Minibinder variants against a Sel1 repeat protein

The binder covers a mostly helical surface of a Sel1 repeat family protein from the PVC group, where small nonpolar side chains and tyrosines lie among charged residues and adjoining loops. All structures and outcomes described here come from computation, not from experiment.

Target sequence: MGARESELTKLRKRAEAGDASTQYQLGCMYYEGQGVERDYAEALKWYRLAAAQGHNSGLCDVGYCYRNGHGVEQDYAKAIPYYQQAADQGCPTGAFWLAYAYEYGQGVKKDIKKAKHWYQIARSRGDDDAAAALQRLGDE

Starting binder, 80 residues: SEEFTLEESEEALRQLLASGKISEEEFADLIVAVRVTHKREANGEPPGEDLPPSPPPGPNYAAMSRKELSEVLRERQRQQ

Predicted structure:
Amino acid sequence: MGARESELTKLRKRAEAGDASTQYQLGCMYYEGQGVERDYAEALKWYRLAAAQGHNSGLCDVGYCYRNGHGVEQDYAKAIPYYQQAADQGCPTGAFWLAYAYEYGQGVKKDIKKAKHWYQIARSRGDDDAAAALQRLGDE
Amino acid sequence: SEEFTLEESEEALRQLLASGKISEEEFADLIVAVRVTHKREANGEPPGEDLPPSPPPGPNYAAMSRKELSEVLRERQRQQ
């Protein structure tokens, strides 16, 4: 317990100093309740700081919070620009969720052609769920 | 032109955050919207037509054009 609080204090100090990777890590700790009591609003605060610096996983997880209403009112449309920026930066997870949004019309107009496009990009970047999605849609 | 460049928009957003005229939440939403909108227009894509209209409360900034975002930033700069 004391060792975890000391580790948390060190992580918080680095995150407050602006380190994007540590901001993301701290967000994950609050999101999962690892070493702290779970708190989606606190997780989202740290994810936003990382995302504002262009951190790919931070962007994706802000998008995920909006998509699922974790720490914020659920809003598919507000998730999209976060996924889009991550996808533009080469993140396979961002491309996957953007494709998913186009496939099901979540926050964007449903568009299977655009969904396949982003799934193909995500697959080319190593996303296995995108590969499965392309098989389900019957084309590559 | 009347439109902010990407660099001008990001700098304006940093100043608005530092002066307390926007929150960290608004800053994140706006800076991501500026980046994706600039990329979309650089690719010749129409502004936000795939995105739904801005629902209340609060606008969906990513559905706006660069021109509309520039006007939002100018208006925020004029406030107090």

Binder helix 2 lies across target R48, A52, P81, Y82 and Q85, and the long loop after it reaches target I80, Y102 and K114. Each design is made from and compared with the reference, the best binder up to that point, which is initially the starting sequence.

The first design combines E25L, A28S and V36D in helix 2. E25 forms a salt bridge with target R48, A28 lies against that arginine, and V36 covers target P81, Q84 and Q85. Predicted engagement with the target fades sharply. The variant cannot be placed reliably, so the cause is uncertain, though losing a salt bridge and partly burying a carboxylate could both be costly.

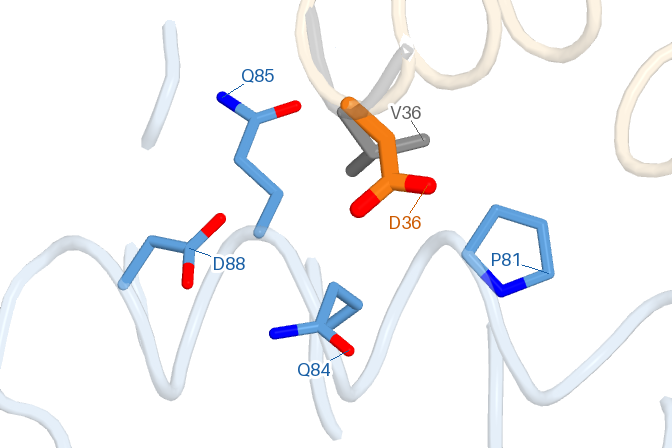
V36D near target P81, Q84 and Q85, with the old side chain gray, the new one orange and target residues blue. These views use one predicted model apiece and draw its polar contacts as dashes; the discussion ignores those that don't recur across predictions.

In A28L/D29L/P59E, leucines replace the alanine beside target R48 and the aspartate that hydrogen-bonds to target Y66 and Y82; P59 only grazes target K78. Introducing these changes lowers predicted affinity. No dependable pose results, but leucine cannot reproduce the aspartate's side-chain hydrogen bonds, which may contribute.

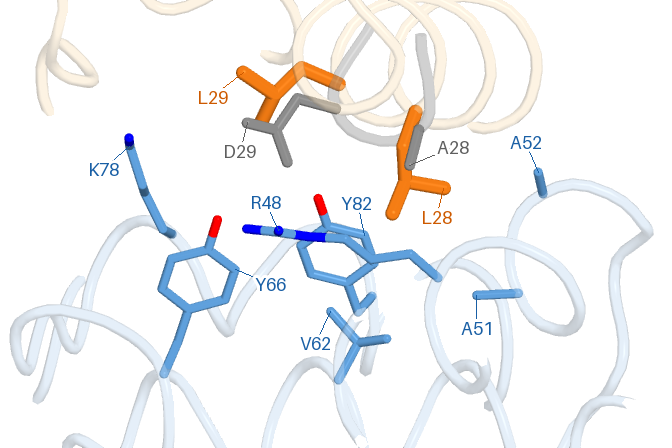
A28L and D29L near target R48, Y66 and Y82.

P56S replaces a loop proline that has no consistent target contact. The predicted binding outlook is strongly positive, and this design becomes the reference. S56 hydrogen-bonds to target D75, which binder S54 and P55 now also engage, while P52 moves from target A77 to V108. The hydroxyl suits the carboxylate, and a freer backbone probably helps the loop settle around it.

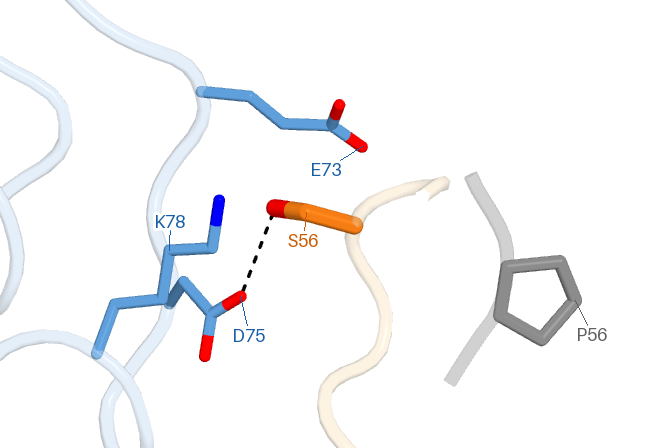
P56S near target E73, D75 and K78.

A28E/K39R alters the alanine against target R48 and a lysine resting on target D88. The variant shows a large predicted affinity loss. Its placement is unresolved; although both new charges look complementary to the target, position 28 may be too confined for glutamate.

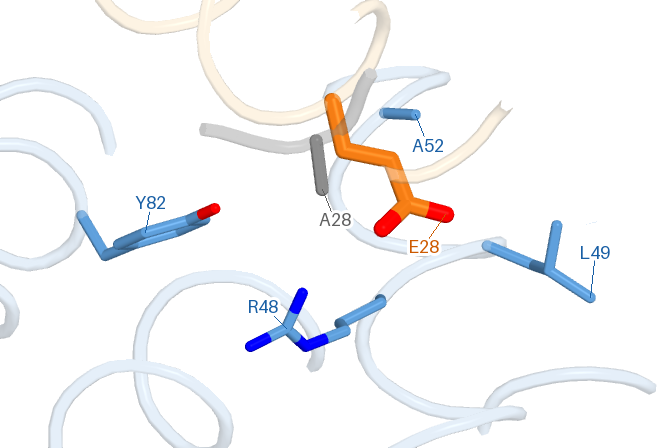
A28E near target R48, L49, A52 and Y82.

P55S/P57D removes two loop prolines, the first touching target D75 and the second without a lasting partner. With these changes, modelled binding strengthens, and both are carried forward. S55 lies against target K78 and D57 forms a salt bridge with it, a charge pairing that may help offset the lost hydrogen bond between binder S54 and target D75.

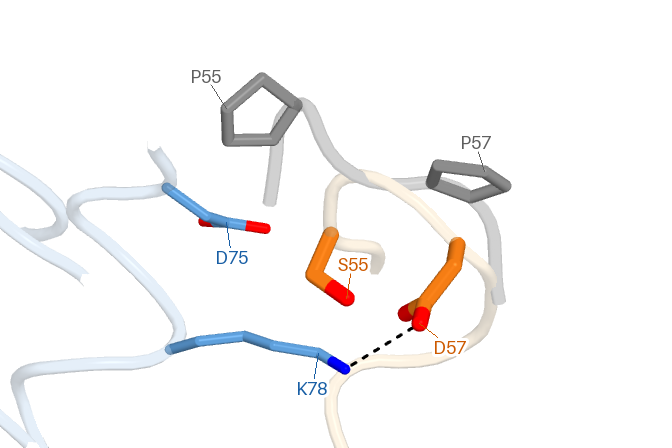
P55S and P57D near target D75 and K78.

V32F/D50W introduces two aromatic residues. V32 sits on target P81 and Y82, while D50 hydrogen-bonds to target Y102, pairs with K114 and makes a backbone bond to K109. Engagement is predicted to fall steeply. F32 reaches target L59, W50 exchanges the polar network for target I80, and the binder shifts, separating D29 from target Y66. Either bulk in the helix or loss of the loop's anchor could be responsible.

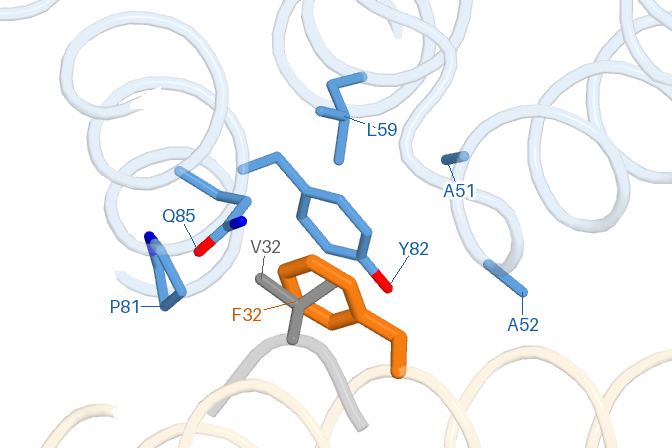
V32F near target L59, P81, Y82 and Q85.

E2P/E24Q replaces a glutamate with no regular target contact and another that just brushes target K45. Introducing the pair leaves predicted affinity about the same, and the reference is retained. P2 stays unengaged and Q24 meets target L49, suggesting that neither charge matters much here.

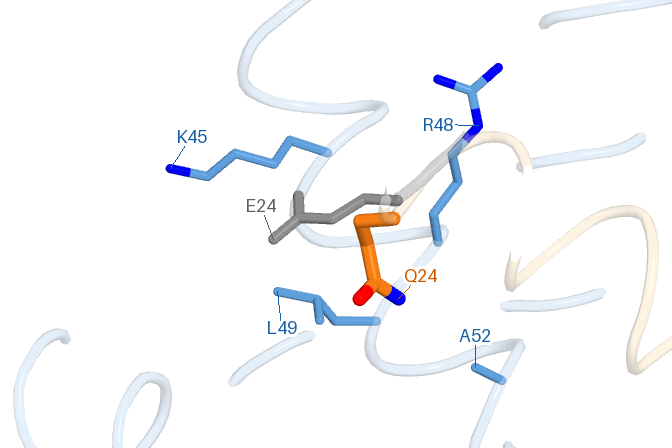
E24Q near target K45, R48 and L49.

A28W/D57W enlarges the alanine beside target R48 and the aspartate paired with target K78. The computed binding outlook is strongly negative. W28 touches target R48 and A52, and W57 touches target E73 and K78, but the salt bridge at 57 is gone and binder E25, F27 and D29 each lose a contact. The ring at 28 plausibly disturbs the seating of the helix.

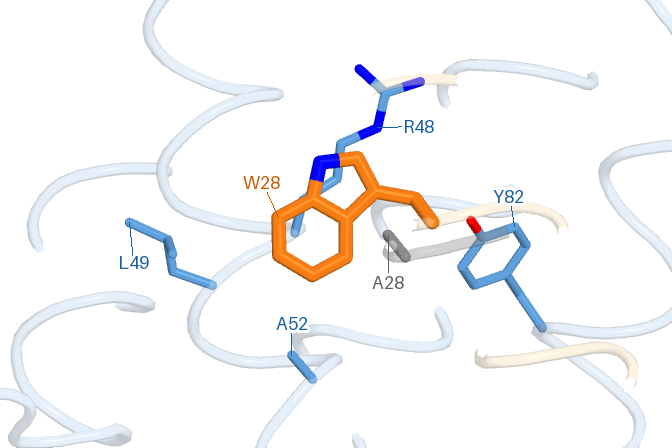
A28W near target R48, A52 and Y82.

V32F/L51M/S56Y changes the valine on target P81 and Y82, the leucine on target I80 and the serine bonded to target D75. The result is a large loss of predicted affinity. No trustworthy complex emerges, though crowding at 32 and removal of the short hydrogen-bond donor at 56 are both possible causes.

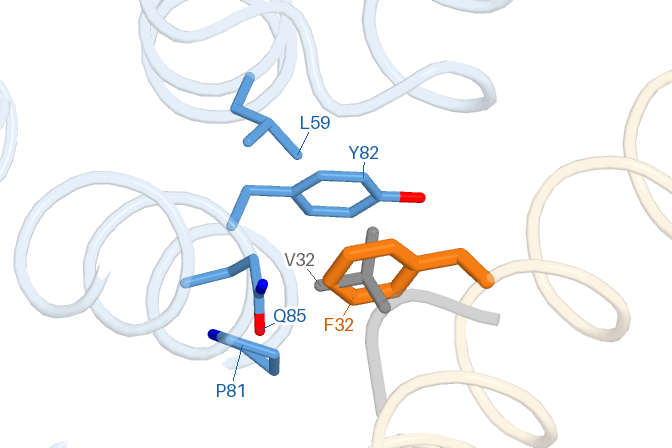
V32F near target L59, P81 and Y82.

S55P/S56G replaces the serines contacting target K78 and D75, respectively. When it is applied, binding is expected to weaken. P55 returns to target D75, G56 scarcely reaches that residue, and binder D57 loses its salt bridge. Glycine offers flexibility without a hydroxyl, so the result fits a role for the S56 side chain, although the restored proline may also count.

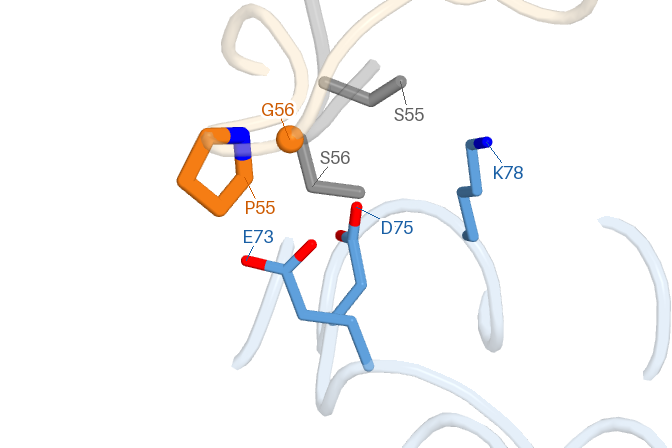
S55P and S56G near target E73, D75 and K78.

A33M/V36T/D50Y alters an alanine with no stable contact, the valine over target P81, Q84 and Q85, and the aspartate linked to target Y102, K109 and K114. Modelled engagement drops greatly. M33 reaches target P81 and T36 keeps the valine's neighbours, while Y50 turns to target I80, P81 and Q84. The added packing apparently cannot make up for lost polar bonds, including a salt bridge from binder D29 to target K78.

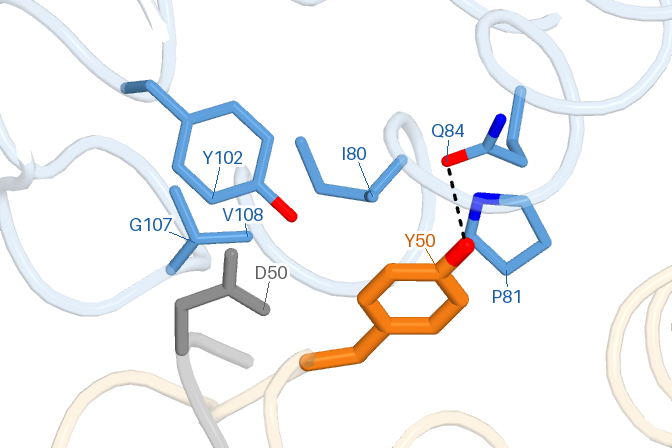
D50Y near target I80, P81, Q84 and Y102.

V32I/D50Y/E75L removes the same aspartate, enlarges the valine on target P81 and Y82, and changes a helix 3 residue outside the interface. Introducing these changes reduces predicted affinity. I32 extends to target L59, and Y50 rests on target I80 and V108 without the aspartate's bonds. That loss may be compounded by repulsion, as binder D57 now approaches target E73.

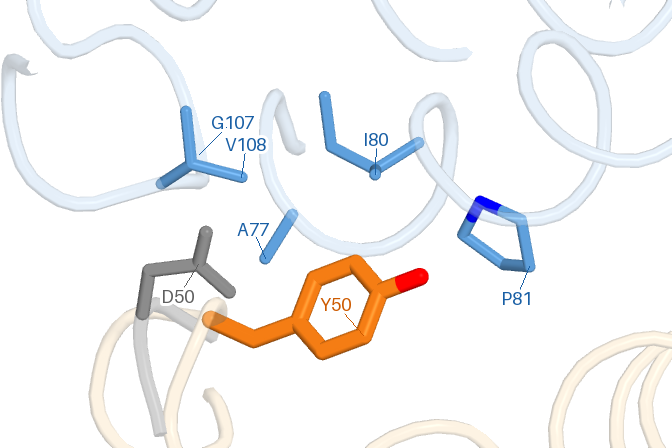
D50Y near target I80, G107 and V108.

D50Y/L51P/S56P is confined to the loop, affecting the links to target Y102, K109 and K114, the contact with I80 and the bonds to D75. The predicted outlook for binding is negative. Y50 takes over target I80, P51 meets target A77 and G107, and P56 disengages. A new salt bridge between binder E49 and target K114 seems insufficient compensation, particularly with D57 close to the acidic target residues E73 and D75.

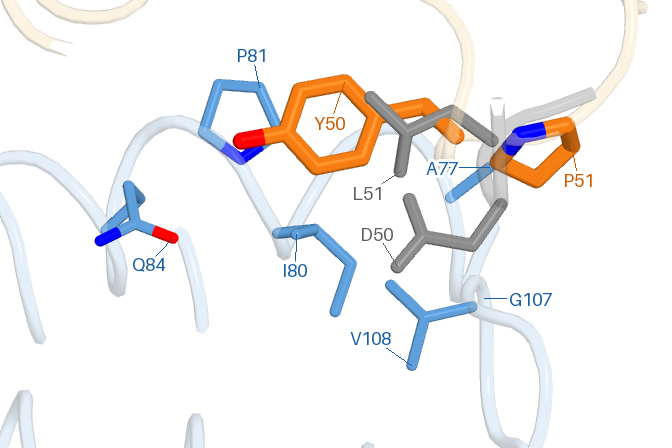
D50Y and L51P near target A77, I80 and G107.

V32D/A62L changes two residues that both lean on target P81. The variant gives a large predicted affinity loss. Its binding geometry is uncertain, but a charge at the nonpolar contact of position 32 is probably unfavorable, and the larger leucine may add crowding.

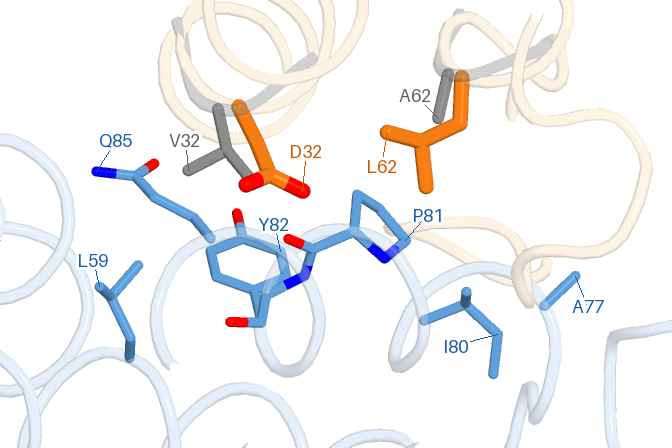
V32D and A62L near target I80, P81 and Y82.

The next design is L17F/P52E/N60Y. L17, in helix 1, has no persistent contact, P52 rests on target A77, and N60 only skims that alanine. With these changes, binding is expected to strengthen, and the design becomes the reference. F17 meets target L49. E52 lies along target G107, V108 and K109, bonding backbone to backbone with G107. Y60 covers target A77 and K78 and hydrogen-bonds to the A77 backbone. Together these contacts appear to outweigh the loss of the binder's D57 salt bridge, though no single change can be credited.

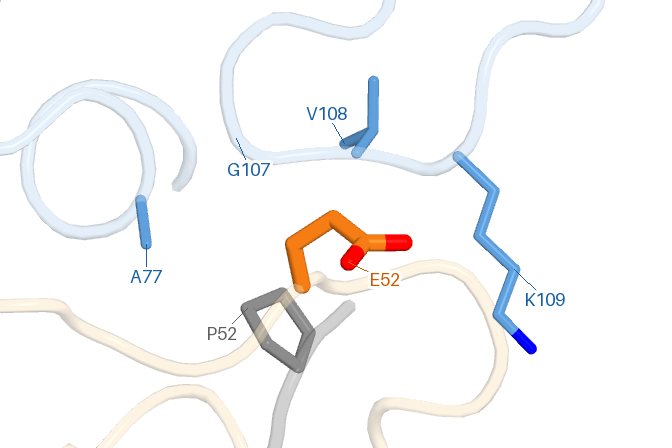
P52E near target A77, G107, V108 and K109.

A28G/E52Y trims the alanine now touching target R48 and Y82 and replaces the glutamate along target G107 to K109. Predicted engagement declines. Y52 preserves the glutamate's contacts, whereas G28 keeps only its backbone bond to target Y82. The missing methyl group, or glycine's poor fit in a helix, is therefore the likelier cause.

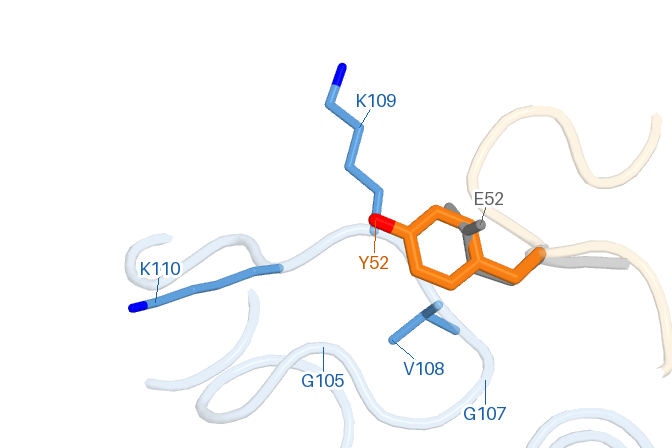
E52Y near target G107, V108 and K109.

K39E/S54K reverses the charge beside target D88 and replaces a serine that is again bonded to target D75. Introducing both keeps predicted affinity roughly level, and neither is carried forward. E39 largely withdraws from target D88, while K54 pairs with target E73 and bonds to the Q74 backbone. Binder S55 loses its bonds to that target loop, so gains and losses may cancel.

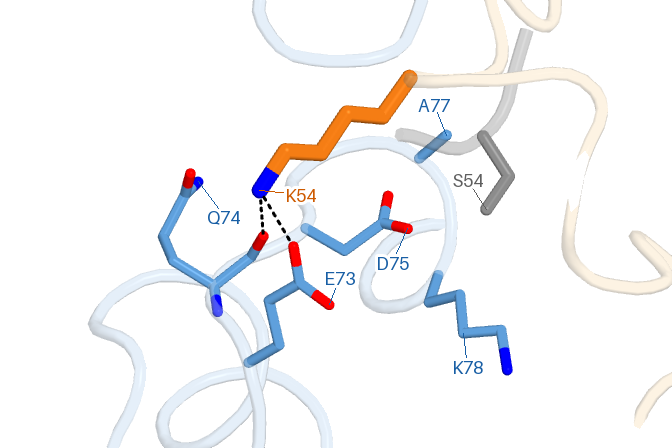
S54K near target E73, Q74 and D75.

E24V/D29I makes two acidic positions nonpolar. E24 contacts target K45, R48 and L49, and D29 bonds to target Y66, Y82 and K78. When the pair is applied, computed binding weakens. V24 touches only target L49, I29 retains only a backbone bond to target Y82, and binder A28 parts from that tyrosine. Loss of the D29 network is a plausible cause, consistent with the design containing D29L.

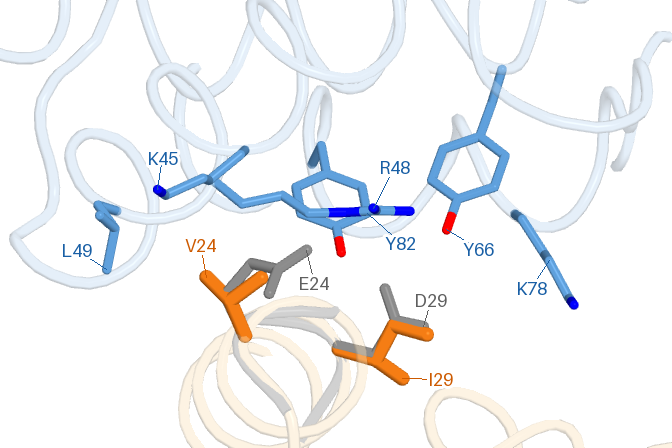
E24V and D29I near target K45, L49, Y66, K78 and Y82.

The best design overall carries L17F, P52E, P55S, P56S, P57D and N60Y. Its interface is modelled with confidence, and its predicted binding is far better than that of the starting binder.

Final sequence: SEEFTLEESEEALRQLFASGKISEEEFADLIVAVRVTHKREANGEPPGEDLEPSSSDGPYYAAMSRKELSEVLRERQRQQ

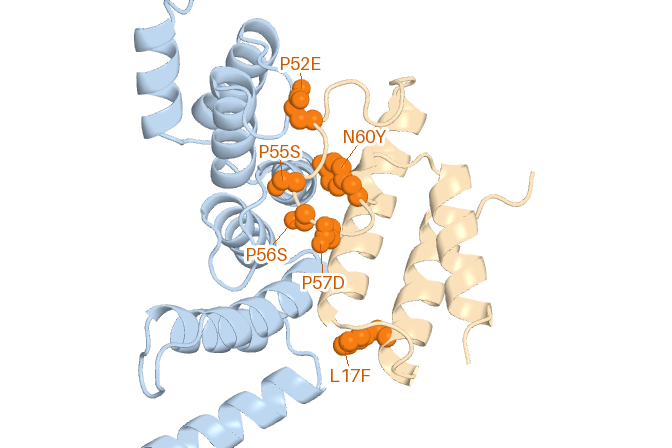
The final complex, with the target pale blue, the binder pale orange and side chains that differ from the start as orange spheres.

The predictions favor a closely seated helix 2, with alanine at 28, valines at 32 and 36 over target P81, glutamate at 25 facing target R48, and aspartate at 29 for target Y66, K78 and Y82. In the binder loop, they favor aspartate at 50 for target Y102 and K114, and serine at 56 for target D75, the only change tested alone. Aromatic residues at 17 and 60 and a backbone bond from 52 to target G107 are favored as a group. Although the remaining evidence comes from combined changes, the predictions argue against bulk or charge at 28 and 32, glycine at 28, polar residues at 36, and exchanging the short polar side chains at 29, 50 and 56 for nonpolar or aromatic ones.